Shaping a minibinder against a DUF309 protein from Shimazuella

The target is a DUF309 domain-containing protein from Shimazuella, and the sequence used here may be just one domain of it. Its binding site is mostly helical, with some loop residues, and mixes hydrophobic, polar and charged side chains. All structures and binding effects below are computed estimates that have not been tested by experiment.

Target sequence: MYANQYITFLYTFNQLEDYYTCHDLLEDLWLEEGREPFYQGLLQVAVSCYHARQGNRPGAIKLMQSAIPKLTIYPDHWEGIRVDKVISDAKQYLDELVKFPNDVPSSIFIEIWDKSLIRLVEQIELP

Starting binder, a 91-residue minibinder: MTREQIEFKIAIYAILIKLLKRSIPANKERYKELEAAYEKSKKEGGNSEKGKKARRSLSKNMKFTKENIVSTKRKLKQYQAAKAELEKQLQ

Computed backbone of the complex, before any changes:
Amino acid sequence: MYANQYITFLYTFNQLEDYYTCHDLLEDLWLEEGREPFYQGLLQVAVSCYHARQGNRPGAIKLMQSAIPKLTIYPDHWEGIRVDKVISDAKQYLDELVKFPNDVPSSIFIEIWDKSLIRLVEQIELP
Amino acid sequence: MTREQIEFKIAIYAILIKLLKRSIPANKERYKELEAAYEKSKKEGGNSEKGKKARRSLSKNMKFTKENIVSTKRKLKQYQAAKAELEKQLQ
């Protein structure tokens, strides 16, 4: 069973691209889950995306660089998502931040592999 | 929708409403901090190019913060109304 905060994070990140709300969701979840690095890694991905959109490229780069090693210690399929794809997309995002300083990189989409999690996220459907 | 689906959506809205309510005063405080930094820059930096550049950056951040507050208040009203409608369906 997935925590409601985790399900909400996935919807908020993928569908709304509301990275500020993602920070709050993941911070609360990280504290509740005994400060597991997985949630902090995802938090840093989201906040990196936030800073990139605000024009804070140095902050975005720093955060993404910190996120990747936290995620690399987990299996490719973990907590219902493709962690390997998150890492690959994070590395590409970082490369684009460095190589194309006047552009915001393409949005990251977190691929969900667990069918029950897919259905829960789809049910959220906000106005 | 089944009762379980309605209860799930209510729980999600409750989480989001809590976060939106928390973020409004936080962003209002951030706006005040930016205003204070802007006034300090005006007083200390004067007409220097460094001072003018700092104030352009602060002004941009103030605009984004204010837009975020407006957007957050709109979402909050929308989510509160949606949650209340779902709660009626459980009665």

On the binder's first helix, F8, I12, Y13, I15 and L16 cover the target's N4, Q5, I7 and T8 and its tail, from L120 onward. Binder L19 lies against target D24 and L25, and binder R22 forms a salt bridge with target D28. On the second helix, F64 meets target Q54, K75 pairs with target D18, and Y79 rests on the tail. Mutations are always in the binder, and the starting design serves as the best design so far until a mutant outperforms it.

Carrying Q to S at position 5, Y to F at position 13 and R to V at position 22, the binder is predicted to be severely impaired in binding. Originally, position 5 grazes target Q123, position 13 lies on target L126 and P127, and position 22 pairs with target D28. The mutant cannot be placed reliably on the target, and no single mutation can be blamed.

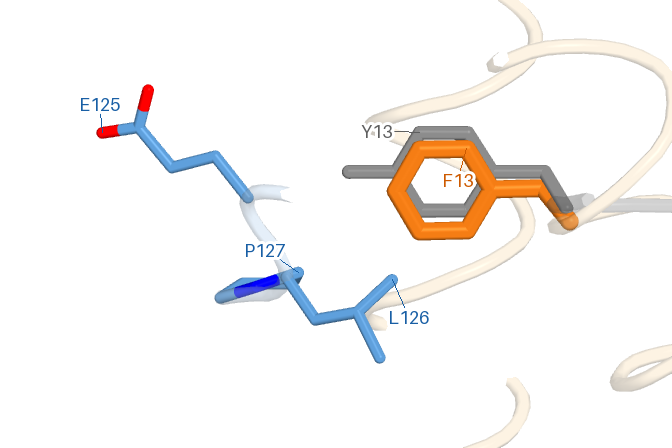
Y to F at position 13 near target E125, L126 and P127, with the old side chain gray, the new one orange and target residues blue. Only one of the repeated predictions is pictured each time, with dashes for its possible hydrogen bonds; the text goes by what most predictions agree on, which may be fewer bonds.

Consider F to E at position 8 with L to Q at position 19. Predicted affinity falls far below that of the best design so far. Binder F8 sits against target I7, L120, Q123 and I124, and binder L19 against target D24 and L25. The mutant has no dependable bound arrangement. A charge in that largely hydrophobic patch around position 8 is a plausible cause, though neither mutation is tested alone.

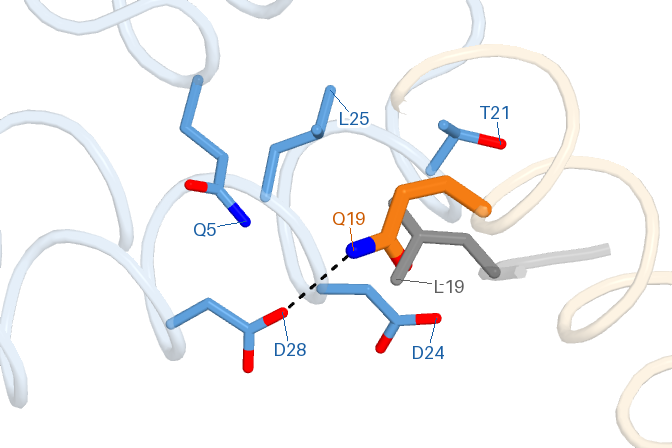
L to Q at position 19, with target Q5, T21, D24, L25 and D28.

R to Y at position 22 likely makes a looser binder than the best design so far. The salt bridge to target D28 disappears, and tyrosine finds no lasting contact in its place. This acidic part of the target appears to favor a positive partner.

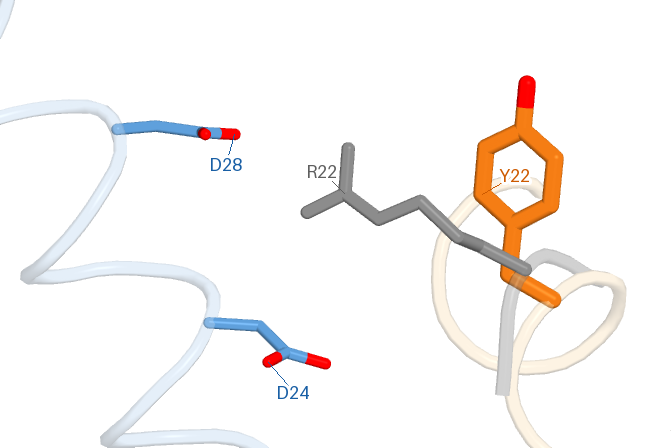
R to Y at position 22, with target D24 and D28.

I to F at position 12, when placed in the best design so far, shifts predicted binding very unfavorably. Isoleucine fits against target N4 and I124, whereas with phenylalanine the complex can no longer be modeled with confidence. Both are hydrophobic, so the problem is probably the ring's size or shape.

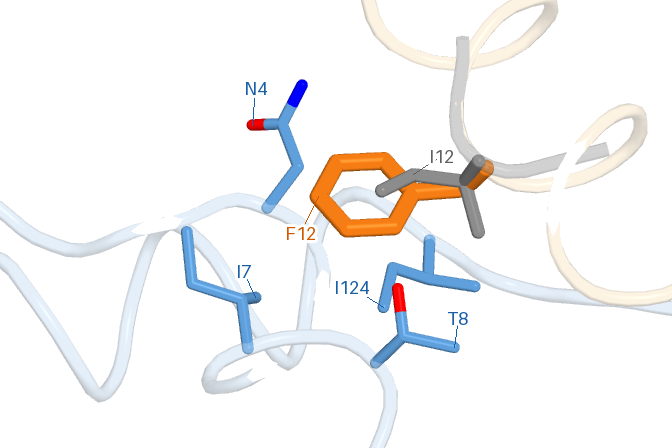
I to F at position 12, with target N4, I7, T8 and I124.

Carrying E to Q at position 35, K to H at position 60 and N to Q at position 61, the binder is predicted to be improved in binding. None of the old residues holds a persistent contact, and Q35 has none either. However, H60 and Q61 both settle against target Q54, with H60 hydrogen bonding to its backbone, and binder F64 gains target Y50. This closer fit may explain the gain, though the credit is shared. All three mutations are carried forward.

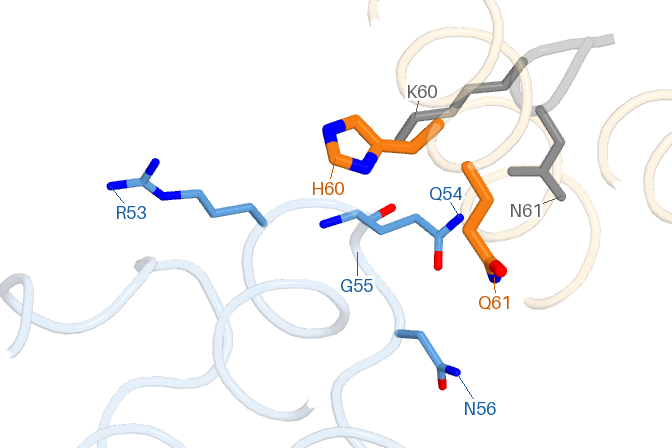
K to H at position 60 and N to Q at position 61, with target R53, Q54, G55 and N56.

Consider F to M at position 8, Y to F at position 13 and R to I at position 30. Relative to the best design so far, predicted affinity is neither raised nor lowered. M8 retains only target L120, F13 slips off L126 and P127, and position 30 trades a faint contact with target Q54 for one with Y50. New contacts may compensate: binder K9 hydrogen bonds to the backbone of target Q123, and binder I12 reaches target I7 and T8. The mutations are not kept.

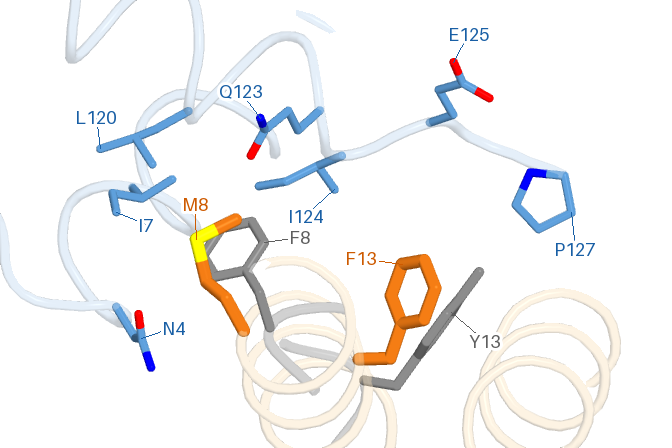
F to M at position 8 and Y to F at position 13, with nearby target residues including I7, L120, I124 and P127.

K to H at position 9 with R to M at position 22 likely makes a much looser binder than the best design so far. H9 hydrogen bonds to the backbone of target Q123, which lysine only skims, but M22 gives up the salt bridge to target D28. That loss echoes the tyrosine mutant, although H9 may also contribute. A new hydrogen bond is no guarantee of a better design.

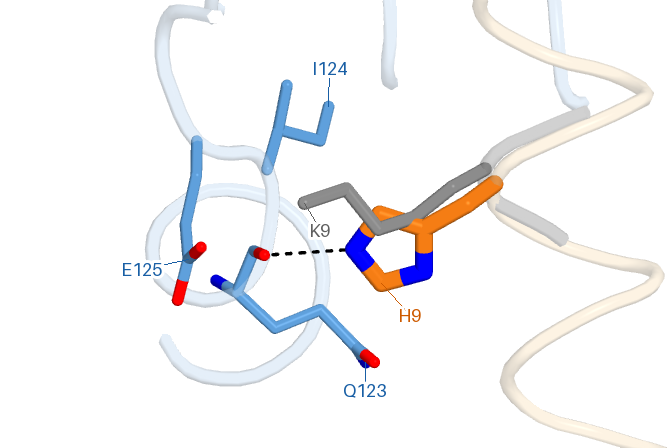
K to H at position 9, with target Q123, I124 and E125.

I to L at position 15 and R to H at position 22, placed in the best design so far, shift predicted binding unfavorably. Leucine keeps target Q5 and exchanges N4 for T8 and L25. Histidine, shorter than arginine and mostly neutral, loses target D28. The missing salt bridge could account for the decline, leaving the leucine's own effect unknown.

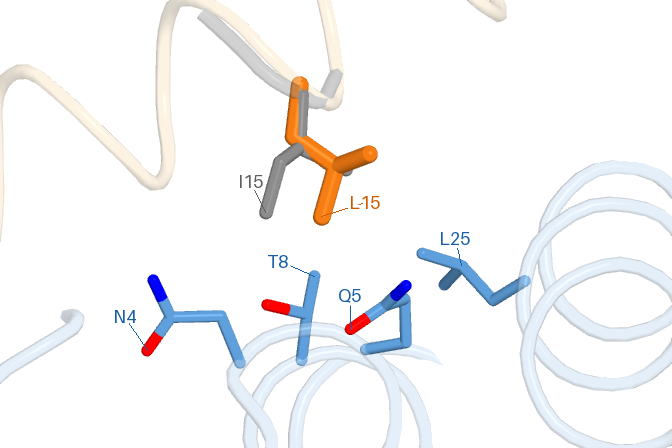
I to L at position 15, with target N4, Q5, T8 and L25.

Carrying N to Y at position 68, the binder is predicted to bind better than the best design so far. Asparagine only brushes target Y50. Tyrosine lies against target D18 and Y20 and hydrogen bonds to D18 and T21. A long aromatic side chain with a polar tip seems well matched to this mixed surface. The mutation is carried forward.

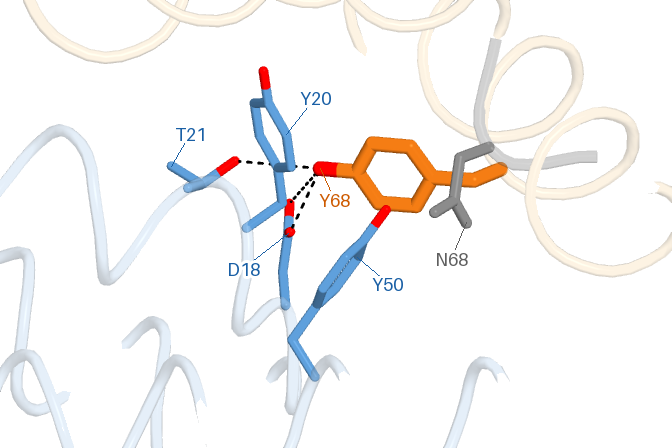
N to Y at position 68, with target D18, Y20, T21 and Y50.

Consider I to S at position 12 with F to D at position 64. Predicted affinity is sharply lowered relative to the best design so far. Serine hydrogen bonds to target N4 but abandons I124. Aspartate hardly reaches target R53 and Q54, where phenylalanine covers both, along with Y50. Small polar groups apparently cannot replace the lost packing, though the two effects cannot be separated.

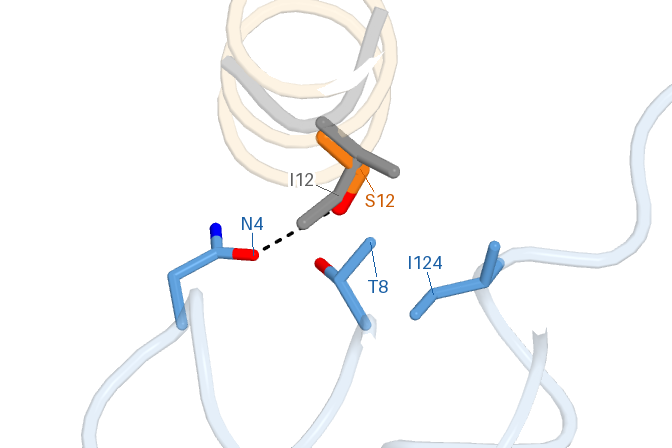
I to S at position 12, with target N4, T8 and I124.

K to Y at position 75 likely makes the binder neither tighter nor looser than the best design so far. The salt bridge with target D18 gives way to packing against target L16 and L126, while contacts along the binder's first helix reshuffle. The exchange looks even, and lysine stays.

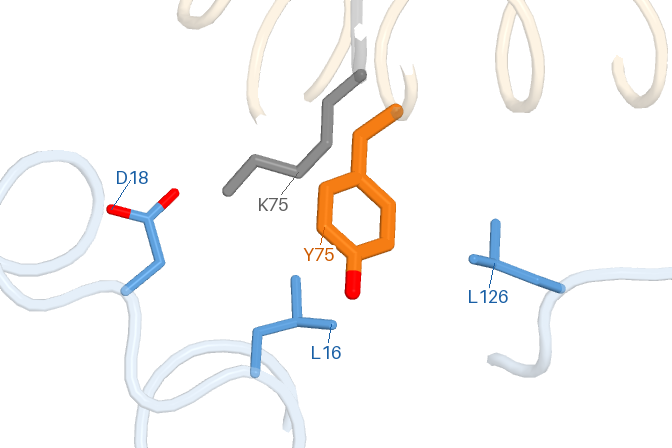
K to Y at position 75, with target L16, D18 and L126.

Q to N at position 61 and Y to H at position 68, placed in the best design so far, shift predicted binding strongly for the worse. N61 nearly loses target Q54. H68 still touches target Y20 but lacks the hydrogen bonds to D18 and T21. Both side chains are shorter and probably fall short of their partners, and contacts gained elsewhere do not make up for it.

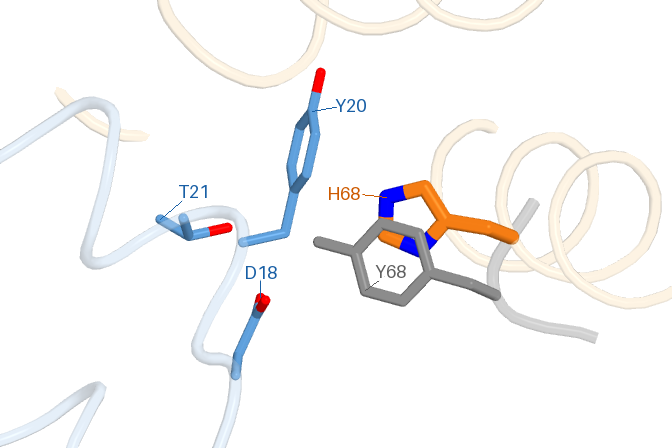
Y to H at position 68, with target D18, Y20 and T21.

Carrying K to R at position 43 and V to A at position 70, the binder is essentially unchanged in predicted binding. Neither position engages the target before or after, which fits the result. The best design so far stands.

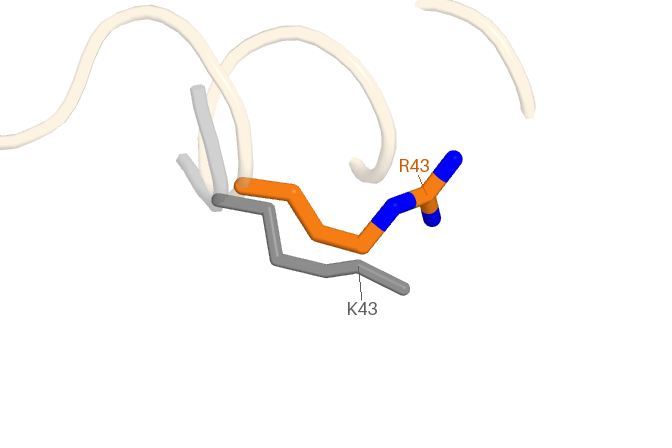
K to R at position 43, with no target residue close enough to be drawn.

Consider K to E at position 75. Predicted affinity stays level with the best design so far, even though the salt bridge to target D18 becomes a pairing of like charges. Binder H60 gains contact with target Q54, which may offset this. Together with the tyrosine mutant, the result suggests that this salt bridge contributes little. Lysine is retained.

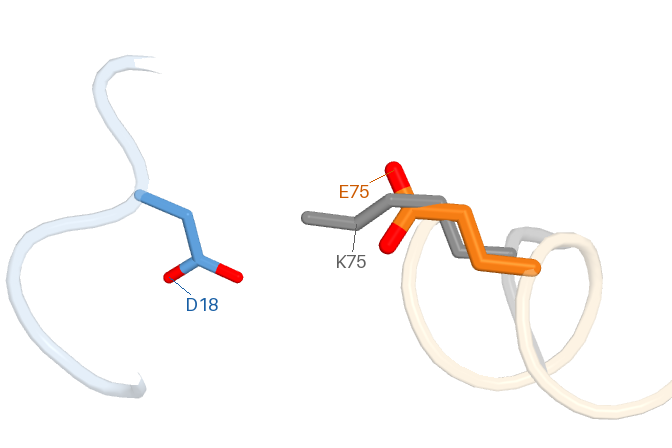
K to E at position 75, with target D18.

Q to Y at position 61 likely leaves the binder about as tight as the best design so far. Tyrosine keeps target Q54 and extends to G55 and N56, while binder H60 hydrogen bonds to the Q54 backbone. The contacts do not explain why the wider coverage brings no gain, and glutamine stays.

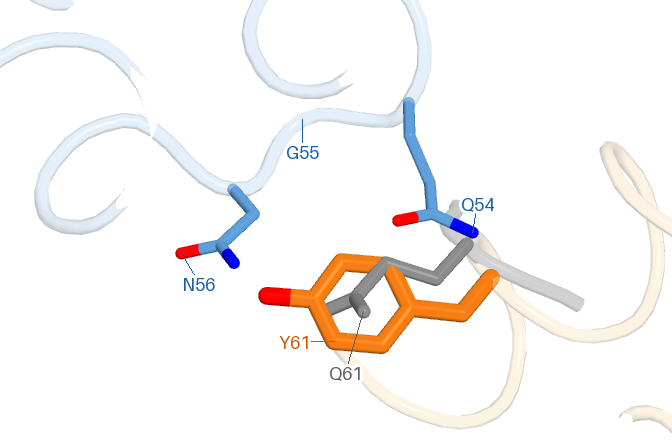
Q to Y at position 61, with target Q54, G55 and N56.

L to F at position 20 and K to R at position 75, placed in the best design so far, shift predicted binding favorably. Like the leucine before it, F20 only grazes the target around D18 and T21. R75 leaves target D18 to lie against target L16 and hydrogen bond to its backbone, an option suited to arginine's long reach. Binder Y13 also gains a bond to the backbone of target I124, though it loses P127. Neither mutation can claim the gain alone, and both are carried forward.

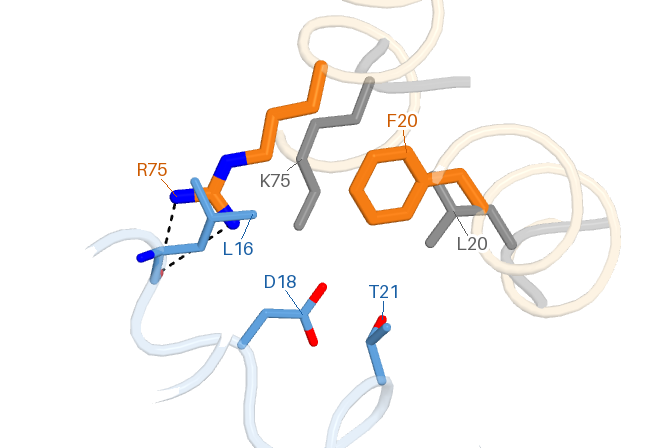
L to F at position 20 and K to R at position 75, with target L16, D18 and T21.

Carrying L to M at position 16 and R to K at position 30, the binder is predicted to match the best design so far. Methionine, similarly hydrophobic, keeps leucine's contacts with target T8 and Y11. Lysine loses arginine's hydrogen bond to target Q54, and binder F8 loses target I124, apparently at little net cost. Neither mutation is kept.

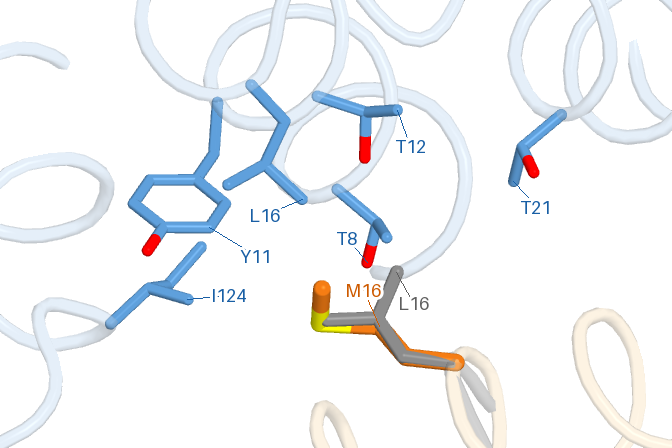
L to M at position 16, with target T8, Y11, T12, L16, T21 and I124.

Consider Q to P at position 5, F to R at position 64 and R to Q at position 75. Predicted affinity is lowered relative to the best design so far. R64 hydrogen bonds to the backbone of target R53, but sacrifices the aromatic packing and brings two positive charges together. Q75 loses the bond to target L16, and P5 drops a faint contact with target Q123 and may disturb its own helix. Any of these could contribute.

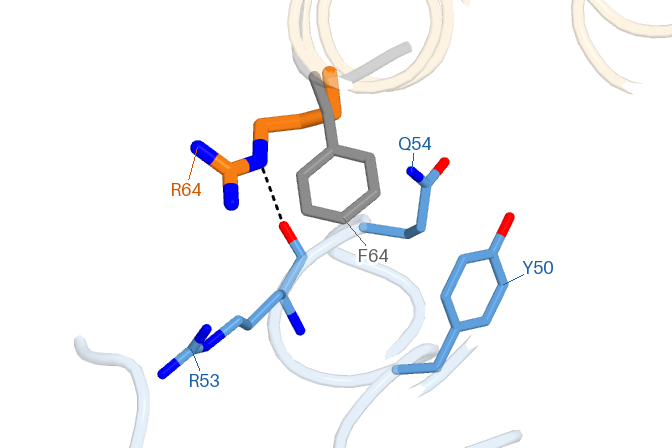
F to R at position 64, with target Y50, R53 and Q54.

L to E at position 19, Q to L at position 61 and Y to F at position 79 likely make the binder neither tighter nor looser than the best design so far. E19 keeps target T21 and L25 but approaches the negative D24 and D28. F79 still touches target Y11 and L126, without the hydrogen bond to Y11. Firmer contact between L61 and target Q54 may help balance these costs. The mutations are not kept.

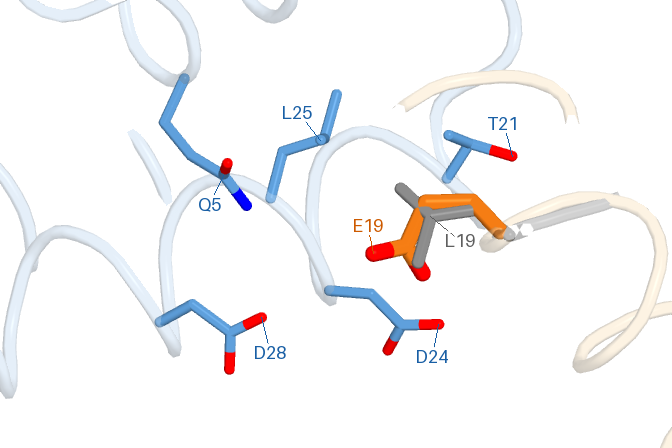
L to E at position 19, with target Q5, T21, D24, L25 and D28.

The overall best design carries L to F at position 20, E to Q at 35, K to H at 60, N to Q at 61, N to Y at 68 and K to R at 75. It is predicted to bind far better than the starting design, with a confidently modeled interface.

Final binder: MTREQIEFKIAIYAILIKLFKRSIPANKERYKELQAAYEKSKKEGGNSEKGKKARRSLSHQMKFTKEYIVSTKRRLKQYQAAKAELEKQLQ

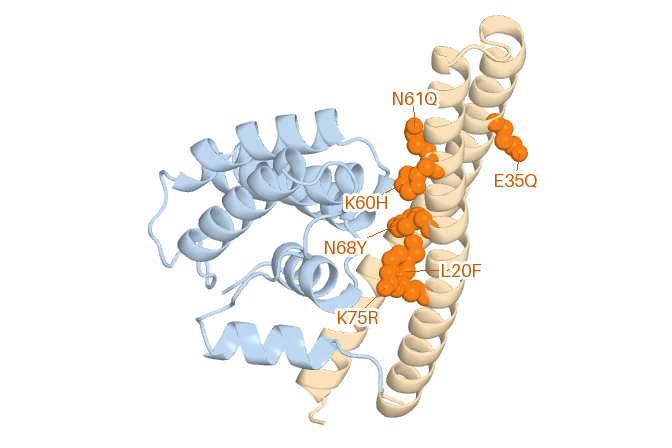
The final complex, with the target pale blue, the binder pale orange and side chains that differ from the start as orange spheres.

The predictions favor a hydrophobic face on the binder's first helix, with F8, I12 and L16 covering target I7, T8, Y11, L120 and I124. Position 12 seems to need isoleucine's moderate size, while methionine is tolerated at 8 and 16 in the combinations tried. Position 22 favors arginine, which pairs with target D28 at the start and D24 at the end; every mutant replacing it fares worse.

On the second helix, the predictions favor tyrosine at 68 for target D18, Y20 and T21, phenylalanine at 64 for target Y50, R53 and Q54, and histidine at 60 for the nearby backbone. Position 61 accepts glutamine, tyrosine or leucine. Position 75 is also permissive, with arginine against target L16 preferred when accompanied by F20. The changes to avoid are a ring at 12, a neutral residue at 22 and, on the evidence of combined mutations, serine at 12, a charge at 8 or 64, and a shorter side chain at 68.